User: My target is an SCP2 domain-containing protein from Alphaproteobacteria: MGFWGQRWVESSLSLKNLDPSLLMWDIRRNLNPEPLPPGRCTIQFQYPELPHAQRNWWMVIEGGKVDLCGFDPGYEVNLLVRSSLRTMTAIWMGFTRIPQELEAGRLELTGDRPIASAVQKWLALSTFAPEIRRVS
My starting design is a 66-residue minibinder: QKSSRSKLDIVIEFMVIYIEIREKVFKRIEKENKNASEEEIERAVDKVMEYIEKIFLKLIREFLKR

Predicted starting complex, target first:
């Protein structure tokens, strides 16, 4: 039985067992680098409730390319994005909005103010978010 | 009727399934096109996923209705 057989069993579980790498991959794919400063920009996503191996993720944006690292790439972090996985998923899918989550303290942004202020521009949404917002 | 699942839980299950399908499609296309660039593979994946996205949007609409 290969890796996929075990993953299939785990993937039939509820939201509480969402594999964070899947969310991070989708965010990386849609991230909009245009409002980010020139040069290298490193944005760290942290999910403190997750096991250590799944807690920290780094988006490294340089030259319009977005790379996702599951290990510390060693660059200075320009912005730390801290939330539960559930909160980030809800934002990503369009079920809630960043200002609401910031006010509630469920989303925290620490670091470079220009990058934090542009979060709604560079952090795009899931392909499904417009319809979810329309019907919810 | 039993409707204790939140709308958020339903949406997230759709997201999980969609992402897993996309990953499998990517791996299949990558294996079948070993000389293709990542951009070429992503474009081919997007084309296949257009059908899945339409189905999922319809399902999301139906499940979120009251």
What is the site like?

Model: It is mostly helical, mixing hydrophobic target residues such as Leu22, Trp25, Trp92 and Phe128 with charged ones such as Asp19, Arg28 and Arg29. All structures and binding effects here are computed, not measured. Each mutant is compared with the parent, the best design so far. Substitutions are always in the binder, and their contacts are on the target.

User: What happens with Lys7 to Tyr and Phe56 to Leu?

Model: The starting design has no reliable pose, so the old contacts are unknown. Predicted affinity falls, and the mutant, also unplaced, offers no explanation.

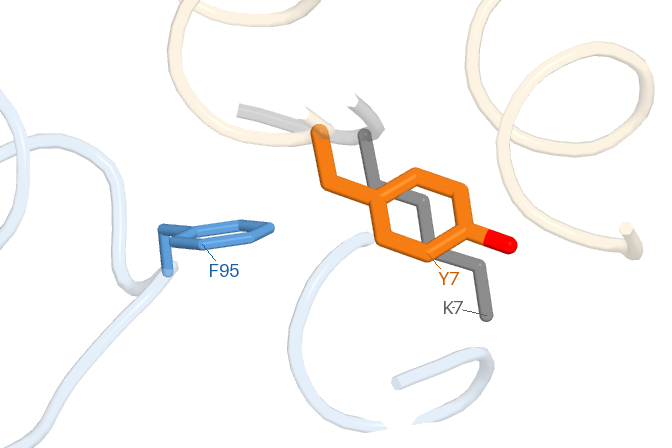
Lys7 to Tyr near target Phe95, with the old side chain gray, the new orange and target residues blue. The close-ups each come from a single predicted structure, whose polar contacts are dashed; the text goes by what most predictions agree on, which may be fewer bonds.

User: And Glu20 to Ala with Leu64 to Ile?

Model: Again the old contacts are unknown. This mutant comes out behind in the prediction, with no dependable structure to show why.

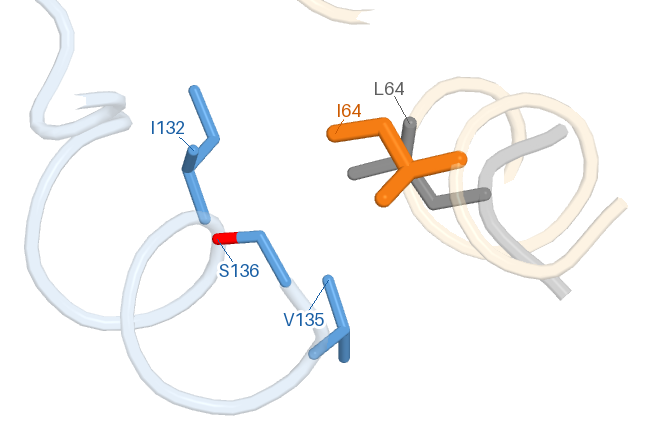
Leu64 to Ile near target Ile132, Val135 and Ser136.

User: What about Leu8 to Ile and Glu23 to Arg?

Model: Neither has known contacts. Computed binding goes up, making this the parent. A credible pose appears, with Ile8 against target Trp4, Arg7, Trp8 and Phe95, and Arg23 against Leu22 and Trp25. Either patch may help seat the first helix.

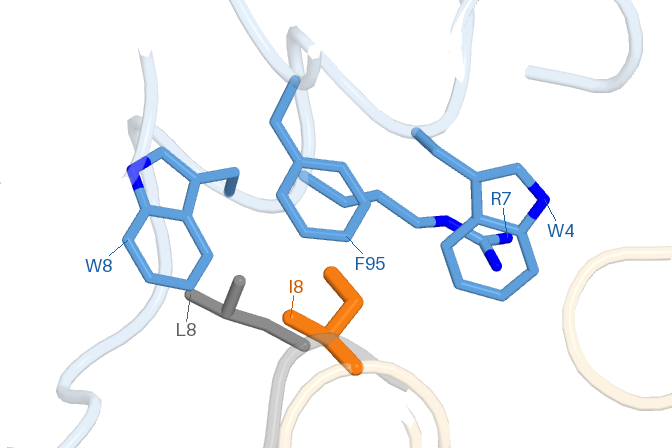
Leu8 to Ile, overlaid near target Trp4, Arg7, Trp8 and Phe95.

User: Glu42 to Asp and Phe56 to Gln?

Model: Glu42 forms a salt bridge with target Arg29, and Phe56 rests on Phe128. The pair is expected to reduce affinity. The pose becomes uncertain, perhaps through the acid's shorter reach or lost hydrophobic packing.

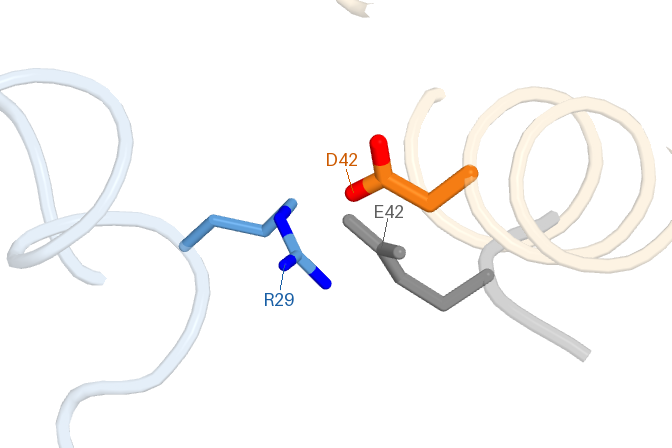
Glu42 to Asp near target Arg29.

User: Glu53 to Asp and Arg66 to Gln?

Model: Glu53 touches target Phe128, while Arg66 touches Phe3 near the similarly charged Arg7. Predicted affinity holds level, so the parent stays. Asp53 only grazes Phe128 and Gln66 has no stable partner, so reduced repulsion may offset lost packing.

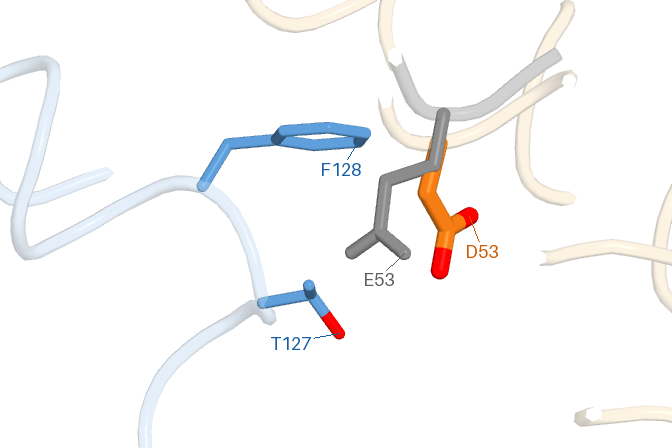
Glu53 to Asp near target Thr127 and Phe128.

User: Val11 to Ile and Glu42 to Ile?

Model: Val11 brushes target Met93, Phe95 and Ile132, and Glu42 pairs with Arg29. Computed binding goes down sharply, leaving no clear pose. Ile42 cannot form the salt bridge, and Ile11 might crowd its neighbors.

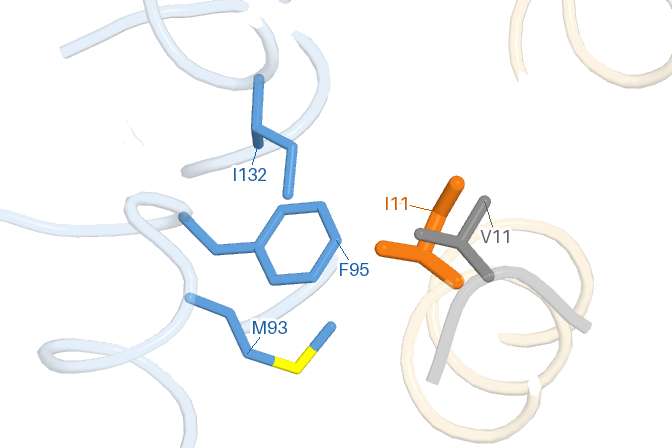
Val11 to Ile, overlaid near target Met93, Phe95 and Ile132.

User: How about Phe26 to Met and Ile60 to Lys?

Model: Phe26 lies against target Trp25, and Ile60 against Phe128 and Ile132. The mutant comes out far behind in the prediction and cannot be placed reliably. Burying lysine's charge could be costly, as could losing the aromatic ring.

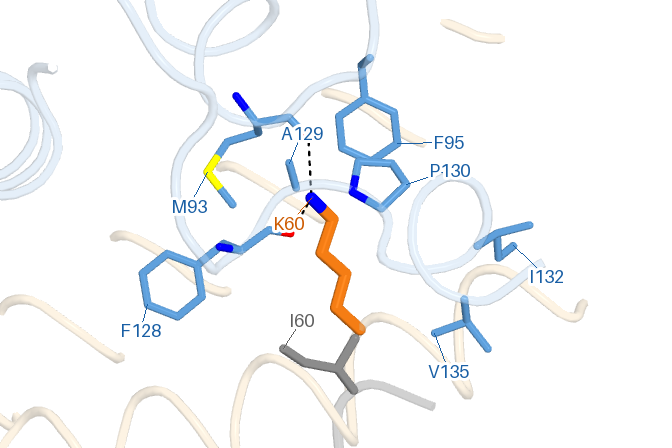
Ile60 to Lys near target Phe95, Phe128 and Ile132.

User: Val16 to Phe and Glu20 to Gln?

Model: Val16 scarcely reaches target Asn17, Leu18 and Leu22, while Glu20 touches Leu22. Predicted affinity rises greatly, and this becomes the parent. Phe16 nestles among target Leu18, Asp19, Leu22, Leu23, Thr89 and Trp92, and Gln20 keeps Leu22. The ring plausibly fills a hydrophobic hollow, though removing the charge may also help.

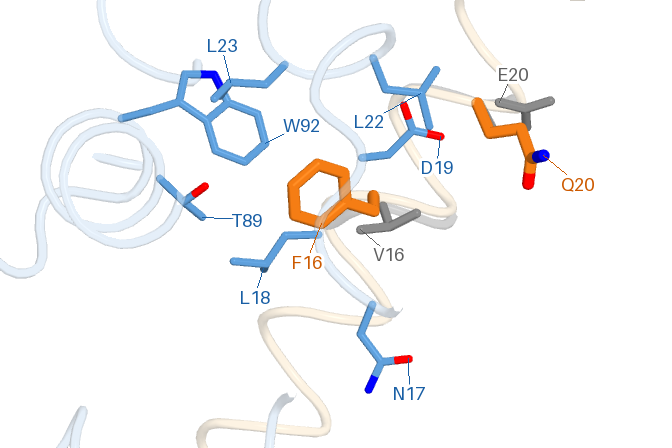
Val16 to Phe and Glu20 to Gln near target Leu18, Leu22 and Trp92.

User: Glu38 to Met and Ile60 to Leu?

Model: Glu38 makes a salt bridge to target Arg28, and Ile60 meets Phe128 and Ile132. Predicted affinity falls steeply, and the pose is unresolved. The missing charge or the altered branching could be responsible.

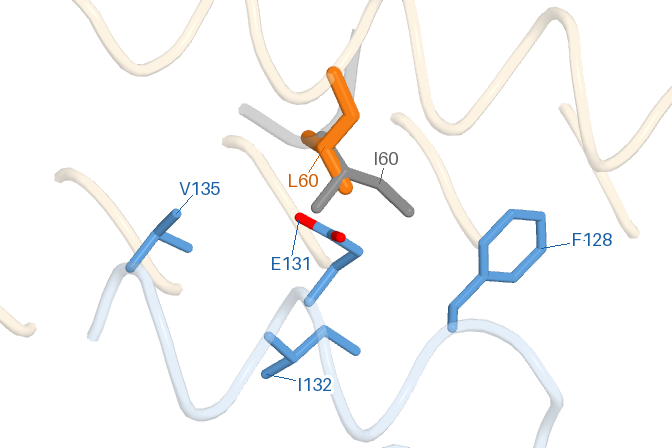
Ile60 to Leu near target Phe128, Glu131 and Ile132.

User: Phe16 to Tyr and Phe56 to Met?

Model: Phe16 occupies the hollow, and Phe56 touches target Phe128. Computed binding is about unchanged, and the parent stays. Met56 keeps its contact. Tyr16 hydrogen-bonds to the target's Asp19 backbone but loses Leu23 and Thr89, possibly an even trade.

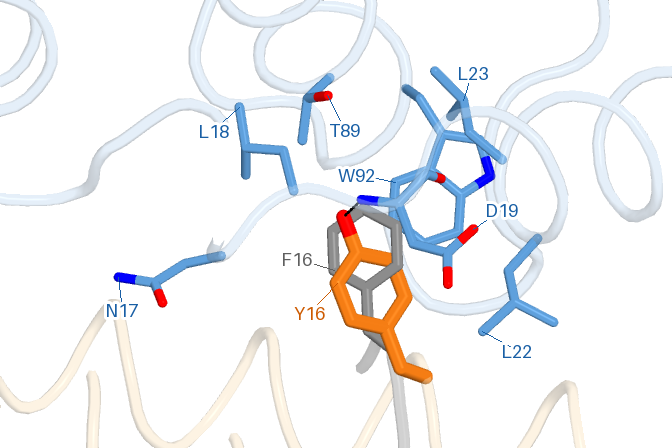
Phe16 to Tyr near target Asp19, Leu23 and Thr89.

User: What of Tyr18 to Ser with Glu53 to Asp?

Model: Both lean on target Phe128. These substitutions are expected to reduce affinity greatly. Both still touch Phe128, but packing elsewhere on target Trp92 and Ile132 is lost. Asp53 is tolerated in an earlier pair, which casts suspicion on the small serine.

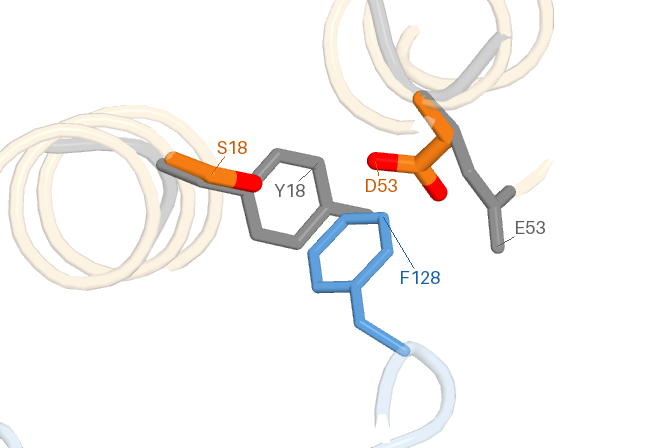
Tyr18 to Ser and Glu53 to Asp, overlaid near target Phe128.

User: Tyr18 to Trp and Glu38 to Lys?

Model: Tyr18 contacts target Phe128, and Glu38 pairs with Arg28. Computed binding goes down. Trp18 retains Phe128, while Lys38 bridges to target Asp67 instead. That pairing may be poorer, or the larger ring may fit less well.

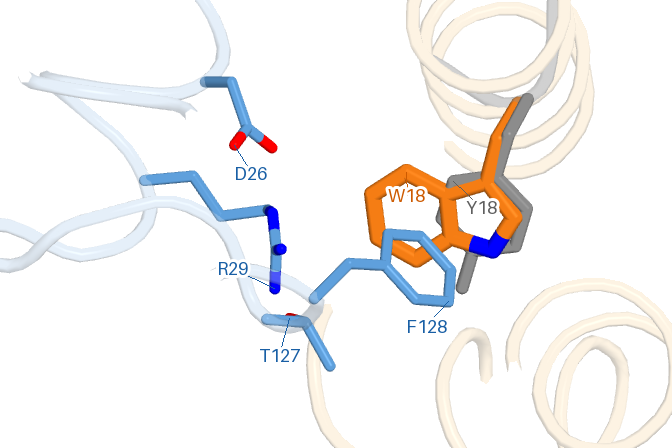
Tyr18 to Trp near target Asp26, Arg29 and Phe128.

User: Ile19 to Ala and Arg23 to Thr?

Model: Both touch target Leu22 and Trp25; Ile19 also meets Asp26 and Trp92, and Arg23 hydrogen-bonds to Ser21. The prediction puts this mutant far behind, without a trustworthy pose. The shorter side chains probably leave that surface uncovered.

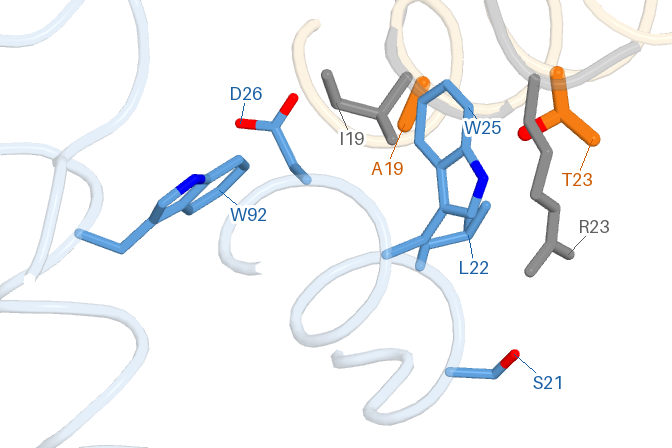
Ile19 to Ala and Arg23 to Thr, overlaid near target Ser21, Leu22 and Trp25.

User: Met15 to Phe and Ile19 to Leu?

Model: Met15 contacts target Trp92, Met93, Phe128 and Ile132, and Ile19 contacts Leu22, Trp25, Asp26 and Trp92. The mutant comes out ahead in the prediction and becomes the parent. Phe15 trades Ile132 for Thr89, Leu19 keeps Leu22 and Asp26, and binder Arg23 gains a salt bridge to target Asp19. The rigid ring or that bridge may explain the gain.

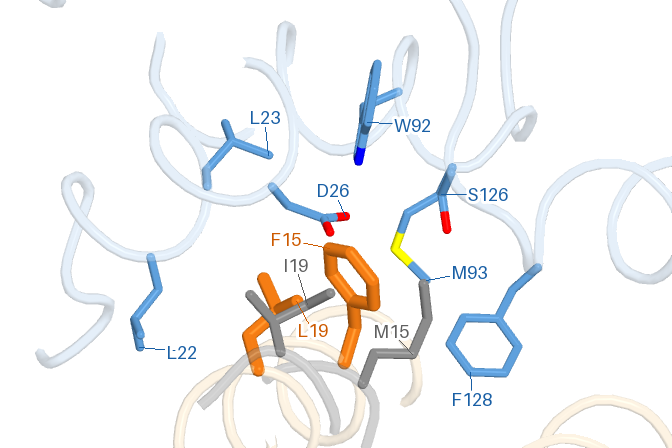
Met15 to Phe and Ile19 to Leu near target Leu22, Trp92 and Phe128.

User: Glu13 to Asp and Gln20 to Arg?

Model: Glu13 lies along target Leu13, Ser14 and Leu15, hydrogen-bonding to Leu15's backbone, while Gln20 skims Trp8 and Leu22. Predicted affinity hardly moves, so neither is kept. Asp13 merely brushes target Leu18, but Arg20 settles against Leu22, perhaps compensating.

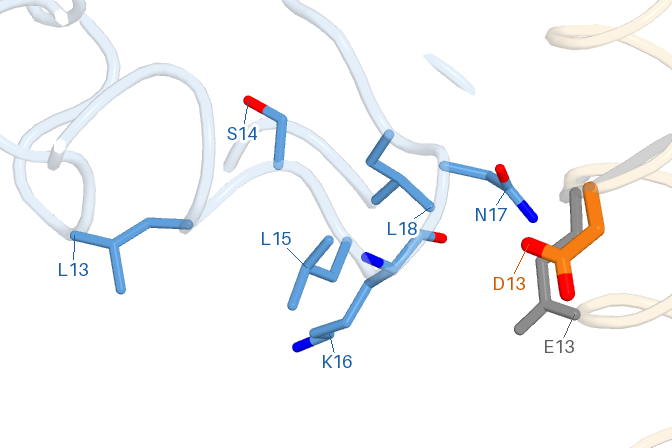
Glu13 to Asp near target Leu13, Leu15 and Leu18.

User: And Ile17 to Lys with Gln20 to Arg?

Model: Ile17 touches target Trp8, Ser12 and Leu13, and Gln20 grazes Trp8 and Leu22. Computed binding stays similar, and the parent remains. Lys17 has no lasting contact, while Arg20 meets Leu22, suggesting Ile17's packing is dispensable or offset.

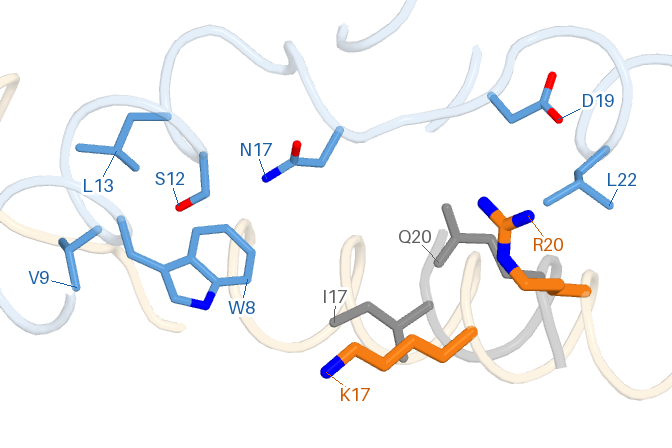
Ile17 to Lys and Gln20 to Arg near target Trp8, Leu13 and Leu22.

User: Asp9 to Phe and Tyr18 to Leu?

Model: Asp9 touches target Leu15 and forms a salt bridge with Arg86, and Tyr18 meets Phe128. Predicted affinity falls. Leu18 keeps Phe128, but Phe9 finds no stable partner and the binder shifts, possibly because the bridge is gone.

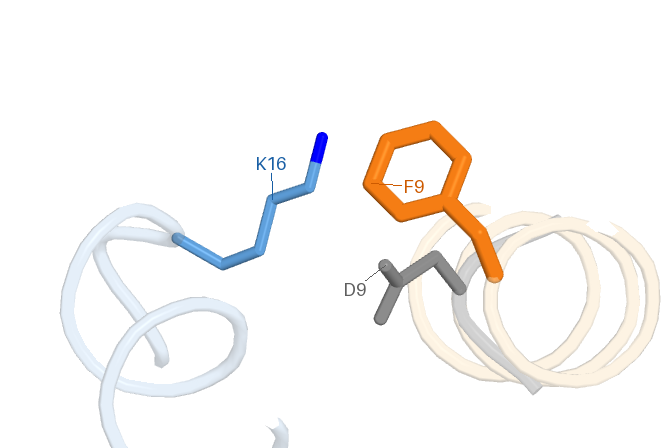
Asp9 to Phe, overlaid near target Lys16.

User: Gln20 to Leu and Arg22 to Ala?

Model: Gln20 lightly touches target Trp8 and Leu22, while Arg22 lies against Trp25 and the similarly charged Arg29. The prediction is roughly a tie, so the parent stays. Leu20 contacts Leu22 and Ala22 retains Trp25; less repulsion may balance less packing.

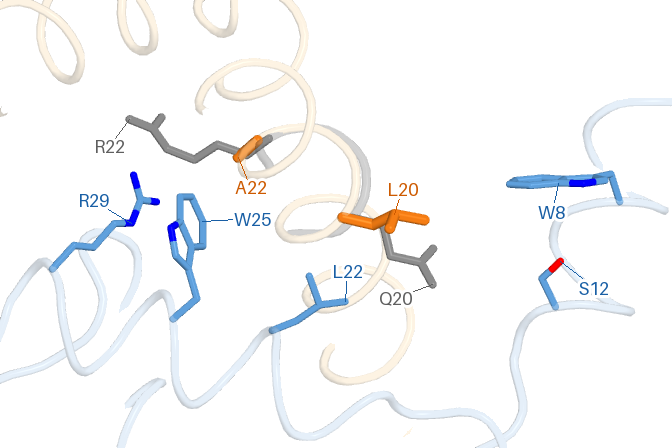
Gln20 to Leu and Arg22 to Ala near target Leu22, Trp25 and Arg29.

User: Which design is best overall?

Model: Far ahead of the start in the prediction is the one carrying Ile8, Phe15, Phe16, Leu19, Gln20 and Arg23: QKSSRSKIDIVIEFFFIYLQIRRKVFKRIEKENKNASEEEIERAVDKVMEYIEKIFLKLIREFLKR

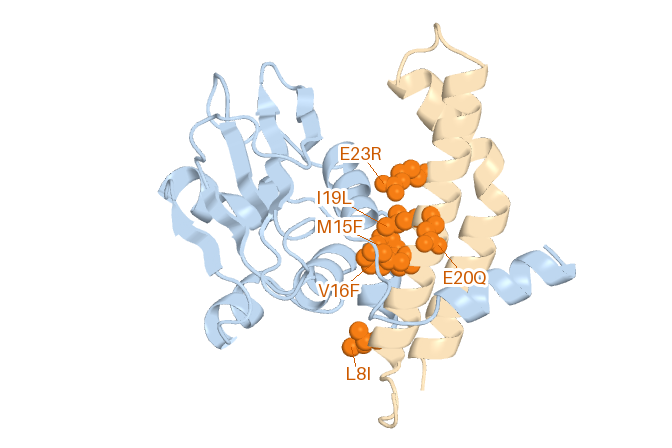
The final complex, with the target pale blue, the binder pale orange and substituted side chains as orange spheres.

User: What does this target want from a binder?

Model: The predictions favor a hydrophobic face on the binder's first helix: aromatic rings at 15 and 16 near target Thr89, Tyr18 against Phe128, and a sizeable aliphatic residue at 19 against Leu22. Binder Ile8 and Ile60 extend that packing. Around it, they favor binder Arg23 near target Asp19, and acids at 9, 38 and 42 facing target Arg86, Arg28 and Arg29.

Binder positions 13, 17, 20 and 22 appear more tolerant. The predictions argue against removing those three acids, shrinking 19 and 23, or replacing Tyr18 or Ile60, though the substitutions come in pairs, so each position's role remains an inference.